# Editing a minibinder against a DUF971 domain-containing protein

The target is a DUF971 domain-containing protein from a Chloroflexota bacterium.

Target sequence: MMKHYPLKVQVDYPRKILVIDWDDGHHSEYPFRYLRELCPCASCTKDREEKRPKILLDVAFRLDGIAQVGNYALNLIWGDGHAHGIYNWDYLREICPCPECTARREAQAAAEPSSDAR

Starting binder: DEEERRRRQRRLARLLVRSGRKYGRMEARRNADGNGATVKLIFRSPAEMARFREVEQKEVERLAPRIIILKRPDSITLILNGMPYLMDNLRRLQ

In silico complex, binder last:
Amino acid sequence: MMKHYPLKVQVDYPRKILVIDWDDGHHSEYPFRYLRELCPCASCTKDREEKRPKILLDVAFRLDGIAQVGNYALNLIWGDGHAHGIYNWDYLREICPCPECTARREAQAAAEPSSDAR
Amino acid sequence: DEEERRRRQRRLARLLVRSGRKYGRMEARRNADGNGATVKLIFRSPAEMARFREVEQKEVERLAPRIIILKRPDSITLILNGMPYLMDNLRRLQ
């Protein structure tokens, strides 16, 4: 089903990060702001695809709640009331902000043909 | 097997109740889907929180592999999914 499964999921509120240790030994730390900016709900995904500028107040980056959805995802509840994002394990692994994962995504993006003529 | 799952949840409940008494106090509620519990351990001091994390938390994680751990300055909340017997065990031991 999922390519990777979390062995440990931890929210460290003082550091304002979500921490995941994965079944392949990879370690991910996600700042709350990063997770909010990459919320996978339909509305947020559309805004990013259309490159629409977003201005969010500080409360939007406060993690007010977390729930597991089945055995495949997390739902994150933000301080501005936004709670529509279902962050499945594959998505969380794909967006890992560590230097290795960031370099992989940047290399992948550079190799893809542009869909815009510009 | 089902009897093994019941034994793990009884053992986990005993560990959590004992940890609450040893290090501070425990609050628990049944998860909304009825299939687990959310347990908050509130610690008397940072030193007791650190000792719980060193001494007890790995065994909690071993007994509950589907756990989300919320770490706050004076408390740890454990969201324990896929454990339909856990809340009843916690209630019985309190």
């Amino acid at each position: 089903m999922m390519k990777h499964y979390p062995l440990k999921v931890q929210v460290d509120y003082p550091r304002k990060i979500l921490v995941i240790d994965w079944d392949d030994g990879h370690h991910s730390e996600y700042p709350f702001r990063y997770l909010r900016e990459l919320c996978p709900c339909a509305s947020c995904t559309k805004d990013r695809e259309e490159k629409r500028p977003k201005i969010l107040l500080d409360v939007a980056f406060r993690l007010d709640g977390i729930a597991q959805v089945g055995n495949y995802a997390l739902n994150l509840i933000w301080g501005d009331g936004h709670a529509h994002g279902i962050y499945n394990w594959d998505y969380l692994r794909e967006i890992c902000p560590c230097p290795e994962c960031t370099a992989r995504r940047e290399a992948q993006a550079a190799a893809e043909p542009s869909s815009d003529a510009r | 097997d089902e009897e093994e799952r019941r034994r793990r949840q009884r053992r986990l409940a005993r560990l959590l109740v004992r940890s609450g008494r040893k290090y501070g106090r425990m609050e628990a509620r049944r998860n909304a889907d009825g299939n687990g519990a959310t347990v908050k351990l509130i610690f008397r001091s940072p030193a007791e929180m650190a000792r719980f994390r060193e001494v007890e938390q790995k065994e909690v994680e071993r007994l509950a592999p589907r756990i989300i751990i919320l770490k706050r300055p004076d408390s740890i909340t454990l969201i324990l999914n896929g454990m339909p017997y856990l809340m009843d065990n916690l209630r019985r031991l309190q």

All structures and binding outcomes here are computed predictions, and none comes from an assay.

## The binder's third strand and its surroundings

Design 1 combines p.Arg53His, p.Leu70Ser and p.Lys71Met. Binder Arg53 grazes target Gln10, Leu70 rests against target Val11, Tyr13 and Ile66, and Lys71 forms a salt bridge with target Asp12. The model suggests that these edits lower affinity. Met71 keeps the backbone hydrogen bonds to target Val11 and Tyr13 but cannot pair charges, while little Ser70 hardly reaches the hydrophobic patch. Either loss could matter.

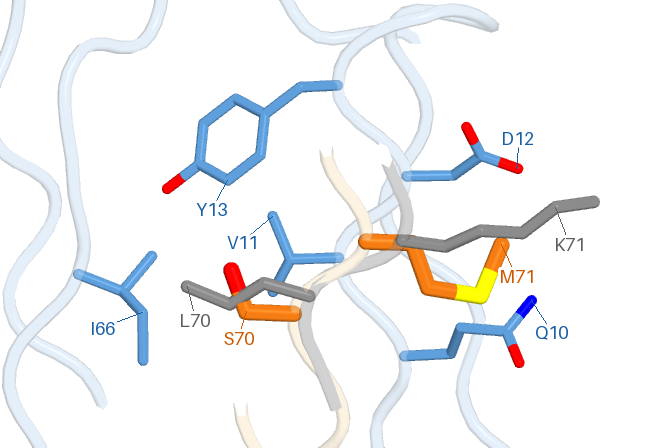
Binder p.Lys71Met and p.Leu70Ser near target Asp12 and Val11, with old side chains gray, new ones orange and target residues blue. Only one of the repeated predictions is pictured each time, with dashes for its possible hydrogen bonds; some don't hold up in repeat predictions, and the text doesn't count them.

The starting binder remains the incumbent, the best so far, on which each design is built. Design 2 makes p.Ile67Leu, p.Lys71Glu and p.Arg72Tyr. Ile67 brushes target Val9, Lys71 pairs with target Asp12, and Arg72 both contacts and hydrogen-bonds to target Tyr13. Predicted affinity: greatly worsened. Glu71 puts a negative charge beside target Asp12, and Tyr72 lacks the arginine's hydrogen bond, so repulsion and lost bonding may both contribute.

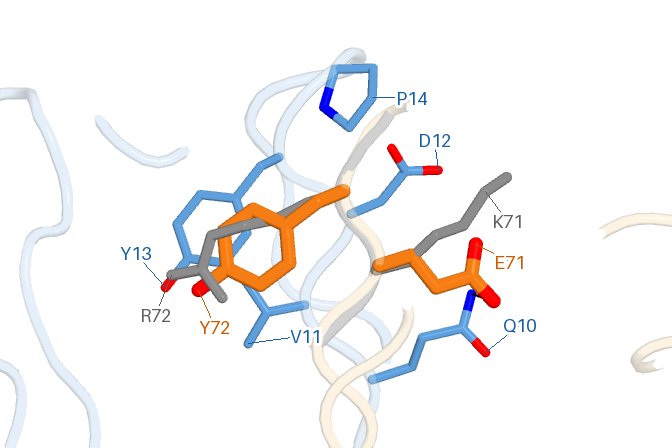
Binder p.Lys71Glu and p.Arg72Tyr near target Asp12 and Tyr13.

Design 3 brings p.Ile68Ser, p.Ile69His and p.Arg72Leu. Ile68 nestles against target Val9, Ile66 and Gln68, Ile69 pairs its backbone with target Val9 and Val11, and Arg72 meets target Tyr13. The variant is predicted to associate far less readily than the incumbent. No reliable binding arrangement emerges. Removing branched, strand-favoring isoleucines may undermine the pairing between the proteins' strands.

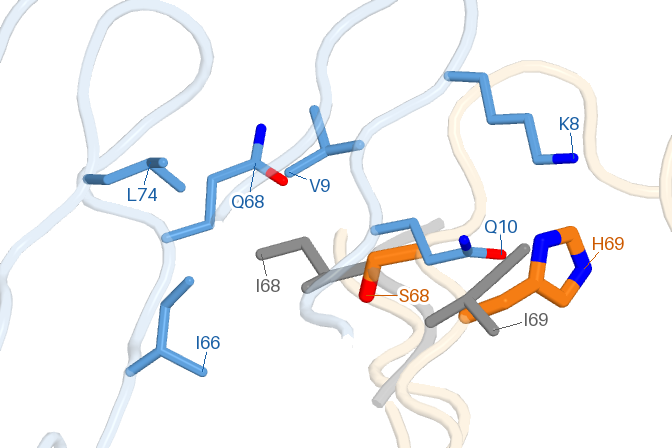
Binder p.Ile69His and p.Ile68Ser, laid onto the incumbent's pose, near target Val9 and Gln10.

## The flanking helix, loops and fourth strand

Design 4 introduces p.Glu61Tyr, p.Arg72Gln and p.Asn81Gln. Glu61 makes a salt bridge with target Lys8, while Arg72 and Asn81 hydrogen-bond to target Tyr13 and Gln68, respectively. The model suggests much lower affinity. The replacements stay near the same partners but lose those polar interactions, which plausibly explains the decline without singling out one edit.

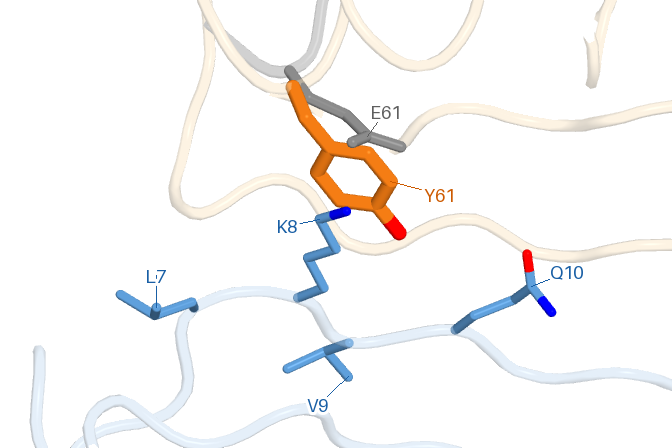
Binder p.Glu61Tyr near target Lys8.

Design 5 is p.Ile79Thr alone, at a fourth-strand residue that only skims target Ile66. Predicted affinity: sharply worsened. The complex can no longer be placed with confidence. So slight a contact does not explain this; perhaps the isoleucine supports the binder's own fold.

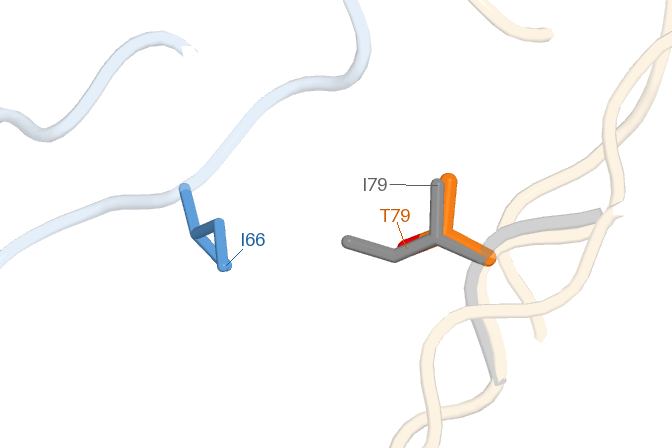
Binder p.Ile79Thr, laid onto the incumbent's pose, near target Ile66.

Design 6 isolates p.Arg72Lys, at the loop residue hydrogen-bonded to target Tyr13. This variant is expected to associate less readily than the incumbent. Lys72 still lies against the tyrosine, but the hydrogen bond goes, as does Leu70's packing on that ring. Positive charge alone seems insufficient; arginine's flat guanidinium group may suit the aromatic neighbor better.

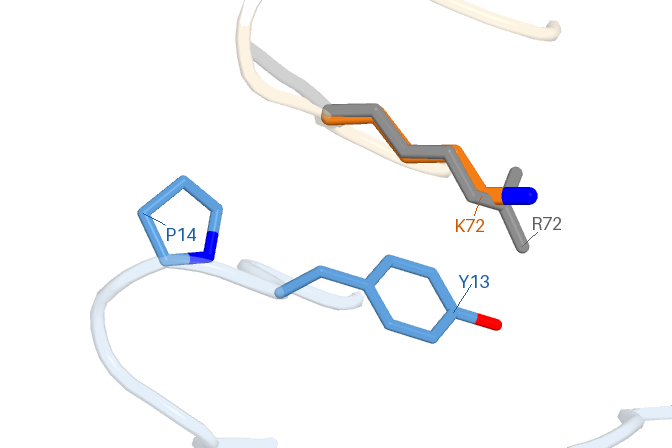
Binder p.Arg72Lys near target Tyr13 and Pro14.

Design 7 joins p.Ile67Leu, p.Arg72Thr and p.Asn81Phe, replacing a light touch on target Val9 and hydrogen bonds to target Tyr13 and Gln68. The model suggests that affinity falls steeply. Thr72 still contacts the tyrosine, and Phe81 leans on target Ala67 and Gln68, but this packing apparently cannot compensate for the missing bonds.

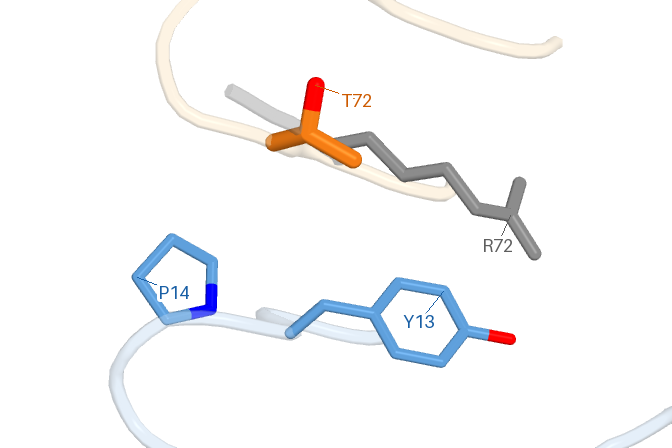
Binder p.Arg72Thr near target Tyr13 and Pro14.

Design 8 carries p.Glu61Arg, p.Ile69Asn and p.Arg72Val. The original residues contact target Lys8, Gln10 and Tyr13, respectively. Predicted affinity: much worsened. No dependable pose is found. Arg61 would face a like charge in target Lys8, and asparagine favors strands less than isoleucine does, though neither explanation is tested separately.

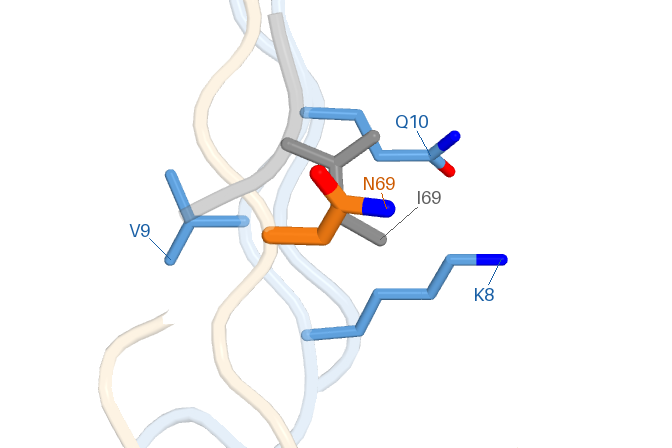
Binder p.Ile69Asn near target Lys8, Val9 and Gln10.

## Along the target's strand, from Leu7 to Pro14

Design 9 makes p.Glu48Asp, p.Lys71Ile and p.Pro73Glu. Glu48 has no lasting target contact, Lys71 pairs with target Asp12, and Pro73 sits against target Pro14. The variant is predicted to associate more readily and becomes the incumbent, carrying all three edits forward.

Ile71 gives up the salt bridge but lies across target Gln10 and Asp12, keeping its backbone bonds. Binder Ile67 gains a backbone hydrogen bond to target Val9. Asp48 stays off the interface, and Glu73 only grazes target Pro14. A branched side chain at 71 may steady the strand, although the credit belongs to the combination.

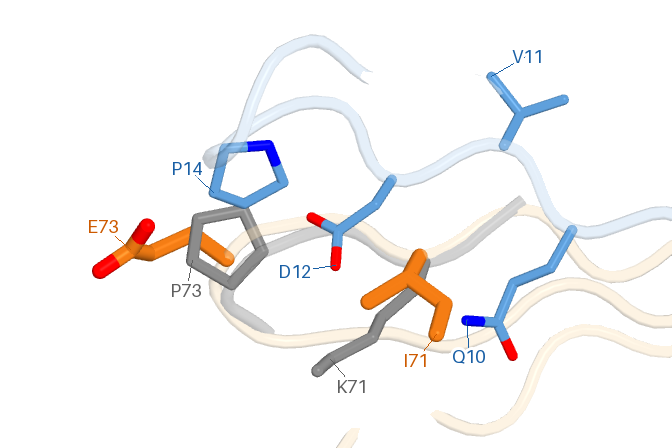
Binder p.Lys71Ile and p.Pro73Glu near target Gln10, Asp12 and Pro14.

Design 10 tests p.Ile71Gln, changing the residue that now covers target Gln10 and Asp12. The model suggests that this lowers affinity. Gln71 adds a hydrogen bond to target Gln10, but binder Ile68 and Asn81 lose their hold on target Gln68. Isoleucine's shape and strand preference appear more valuable than the added bond.

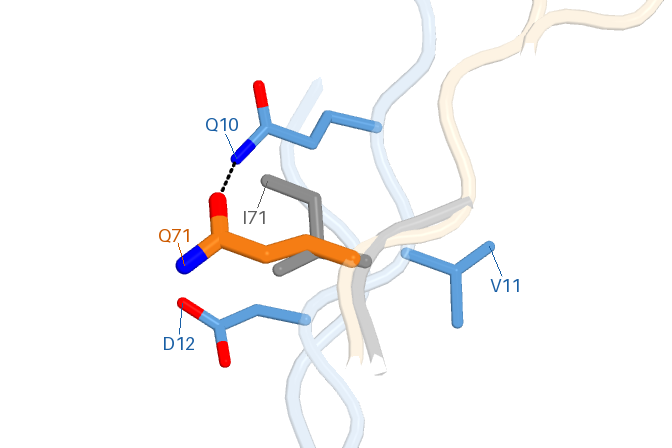
Binder p.Ile71Gln near target Gln10 and Asp12.

Design 11 combines p.Arg53Asp, p.Glu61Tyr and p.Ile68Val. In this incumbent, Arg53 hydrogen-bonds to target Gln10, Glu61 pairs with target Lys8, and Ile68 touches target Val9 and Gln68. Predicted affinity: greatly worsened. Asp53 drops out of contact, Tyr61 cannot make the salt bridge, and the shorter Val68 reaches only target Val9. These losses probably accumulate.

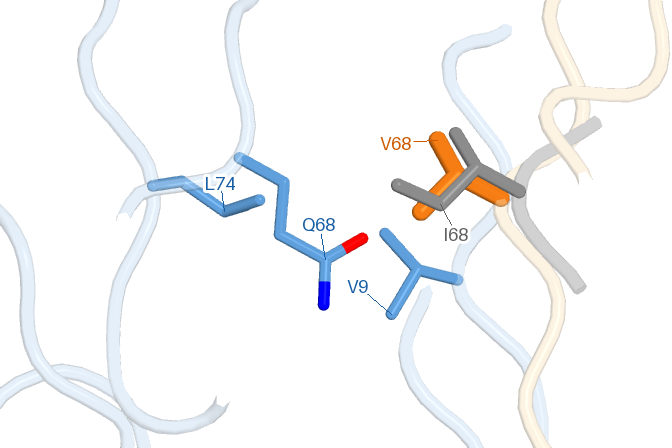
Binder p.Ile68Val near target Val9, Gln68 and Leu74.

Design 12 is p.Leu70Tyr, where leucine fits against target Val11 and Ile66. The variant is expected to associate less readily than the incumbent. Tyr70 adds contact with target Tyr13 and a hydrogen bond to target Ile66's backbone. However, binder Ile68 loses its packing and Asn81 its hydrogen bond, suggesting that the bulky ring disturbs the neighboring fit.

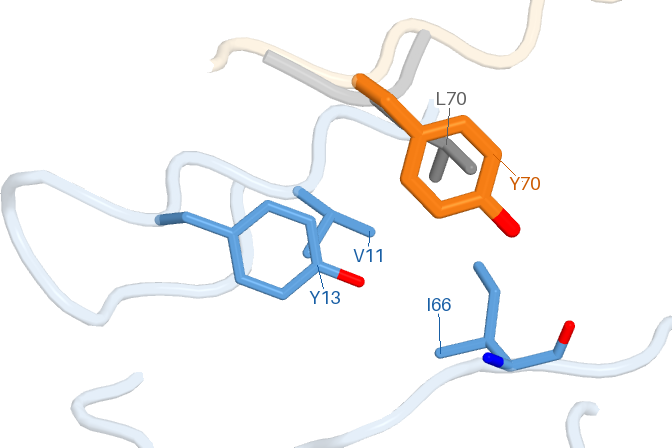
Binder p.Leu70Tyr near target Val11, Tyr13 and Ile66.

Design 13 makes p.Ile67Thr, at a residue whose backbone bonds to target Val9. The model suggests that affinity stays about where it was, and the incumbent stands. Thr67 only brushes that valine, and Asn81 loses its hydrogen bond, while Leu70 regains contact with target Tyr13. Threonine shares isoleucine's branching, which may explain the tolerance.

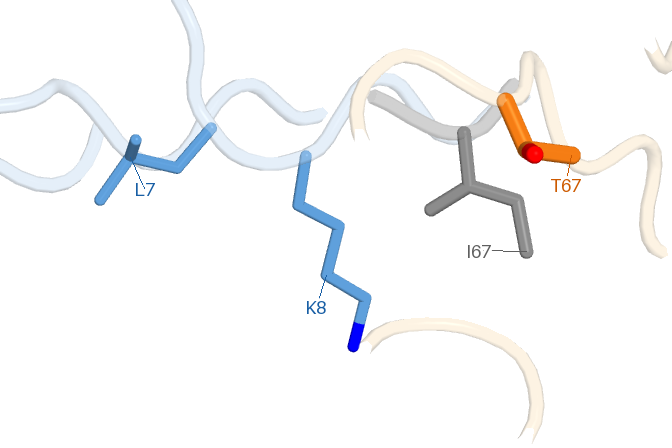
Binder p.Ile67Thr near target Leu7 and Lys8.

Design 14 brings p.Arg72Tyr, p.Glu73Ile and p.Asn81Thr. Arg72 lies against target Tyr13, Glu73 skims target Pro14, and Asn81 bonds to target Gln68. Predicted affinity: sharply worsened. The binder shifts, with Tyr72 making the backbone bonds to target Val11 and Tyr13 previously made by position 71, and Ile73 meeting the tyrosine. Thr81 loses steady contact and Ile68 its packing. The strand seems to have slipped into a poorer alignment.

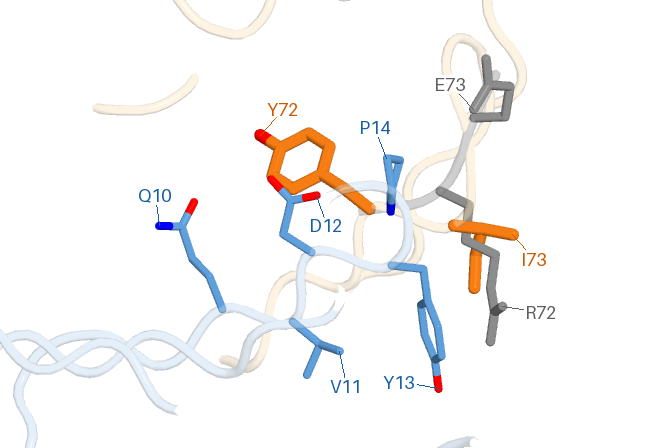
Binder p.Arg72Tyr and p.Glu73Ile near target Val11, Tyr13 and Pro14.

Design 15 isolates p.Ile69His. The isoleucine spans target Lys8 and Gln10 above its backbone bonds to target Val9 and Val11. The variant is predicted to associate less readily than the incumbent. His69 keeps those bonds and the glutamine contact but no longer covers the lysine, and Ile67's backbone bond disappears. Histidine may fit this ridge less snugly.

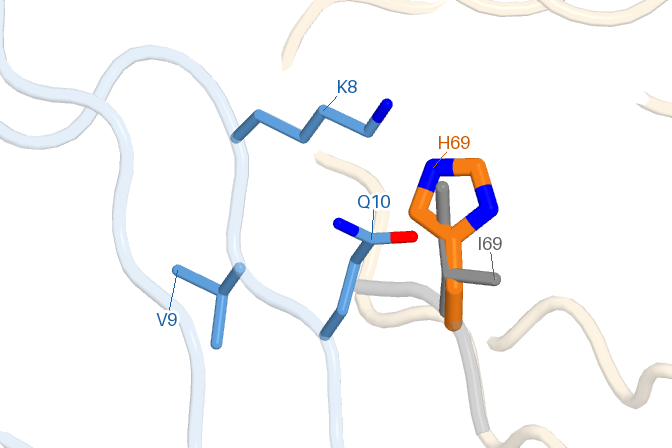
Binder p.Ile69His near target Lys8, Val9 and Gln10.

## The third strand and the loop leading into it

Design 16 joins p.Arg66Glu, p.Ile71Gly and p.Arg72Gln. Arg66 lightly touches target Leu7 and Asn71, Ile71 covers target Gln10 and Asp12, and Arg72 meets target Tyr13. The model suggests much lower affinity, and it finds no convincing pose. Glycine within the paired strand removes packing and adds flexibility, a plausible contributor alongside the lost arginines.

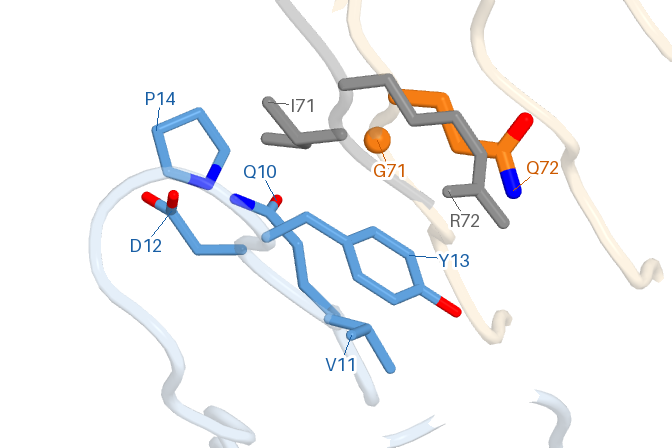
Binder p.Ile71Gly and p.Arg72Gln near target Gln10, Asp12 and Tyr13.

Design 17 introduces p.Glu61Lys, p.Ile68Arg and p.Glu73Asp. Glu61 pairs with target Lys8, Ile68 contacts target Val9 and Gln68, and Glu73 grazes target Pro14. Predicted affinity: greatly worsened. The binder's placement becomes uncertain. Lys61 would repel target Lys8, and Arg68 would bring a long, charged group into a largely hydrophobic site.

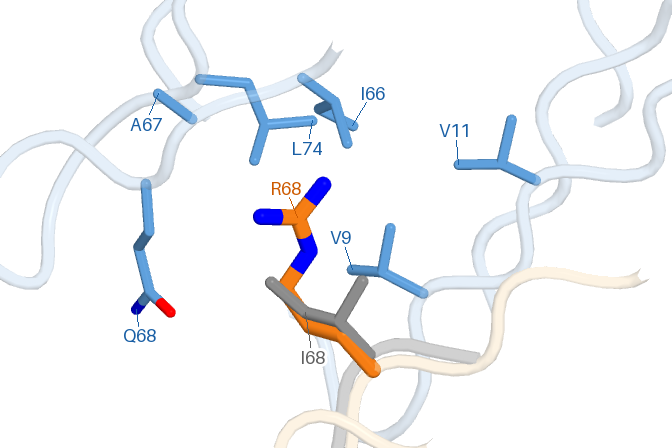
Binder p.Ile68Arg, laid onto the incumbent's pose, near target Val9, Ile66 and Leu74.

Design 18 carries p.Gln57Asp, p.Ile69Val and p.Leu70Phe. Gln57 hydrogen-bonds to target Gln10, Ile69 spans target Lys8 and Gln10, and Leu70 contacts target Val11 and Ile66. The variant is expected to associate less readily than the incumbent. Asp57 loses the hydrogen bond, Val69 no longer covers the lysine, and Phe70 trades target Ile66 for Tyr13. Backbone pairing at 69 survives, so poorer side-chain fit is the likely cause.

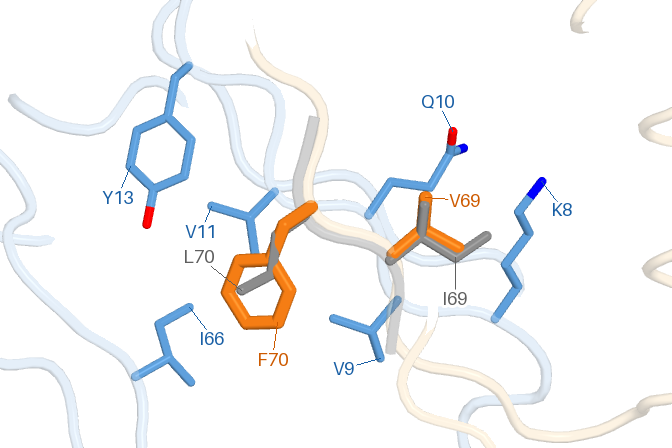
Binder p.Ile69Val and p.Leu70Phe near target Lys8, Gln10, Val11 and Tyr13.

Design 19 is p.Arg66Gly, at a loop residue in only glancing contact with target Leu7 and Asn71. The model suggests that this raises affinity, and the variant becomes the incumbent. Gly66 forms a backbone hydrogen bond with target Leu7, and Leu70 again packs against target Tyr13. Glycine can adopt backbone angles that other residues resist, which probably lets the loop extend the strand pairing.

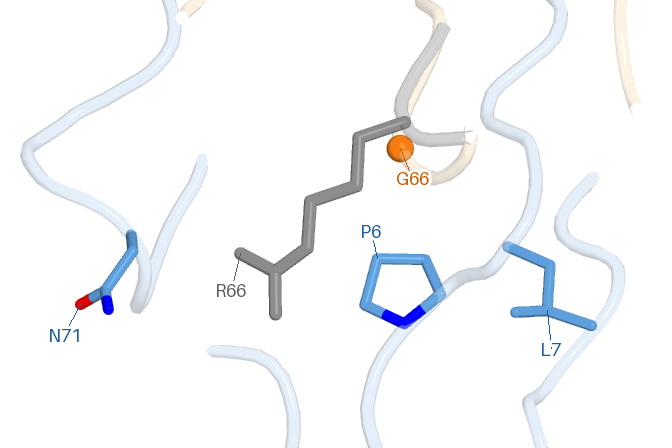
Binder p.Arg66Gly near target Pro6, Leu7 and Asn71.

## What this target wants from a binder

Design 19 is the best overall, carrying p.Glu48Asp, p.Arg66Gly, p.Lys71Ile and p.Pro73Glu. Its interface is modelled with confidence, and it is predicted to bind better than the starting binder.

Final binder: DEEERRRRQRRLARLLVRSGRKYGRMEARRNADGNGATVKLIFRSPADMARFREVEQKEVERLAPGIIILIREDSITLILNGMPYLMDNLRRLQ

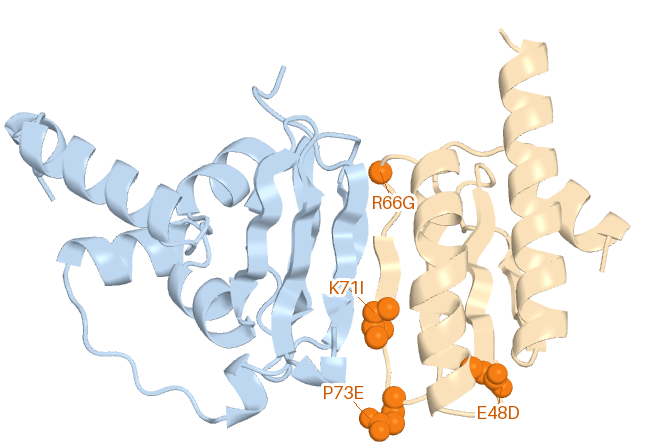
The final complex, with the target pale blue, the binder pale orange and side chains that differ from the start as orange spheres.

The predictions favor a binder that pairs its backbone along target Leu7 to Tyr13 through positions 66, 67, 69 and 71. They prefer glycine in the loop at 66 and isoleucine at 69 and 71, lying across target Lys8, Gln10 and Asp12. Position 67 tolerates threonine. On the strand's other face, they favor the aliphatic Ile68 and Leu70 against target Val9, Val11 and Tyr13, along with Ile79 in the fourth strand.

Around this core, the predictions favor Arg72 against target Tyr13. They also support keeping Glu61 opposite target Lys8, and Gln57 and Asn81 bonded to target Gln10 and Gln68, although these three were changed only in combinations.

The computed outcomes argue against like charges facing target Lys8 or Asp12, aromatic bulk at 70 and polar replacements for the isoleucines at 68, 69, 71 and 79. A new side-chain hydrogen bond is not expected to help if it unsettles the packing beside it.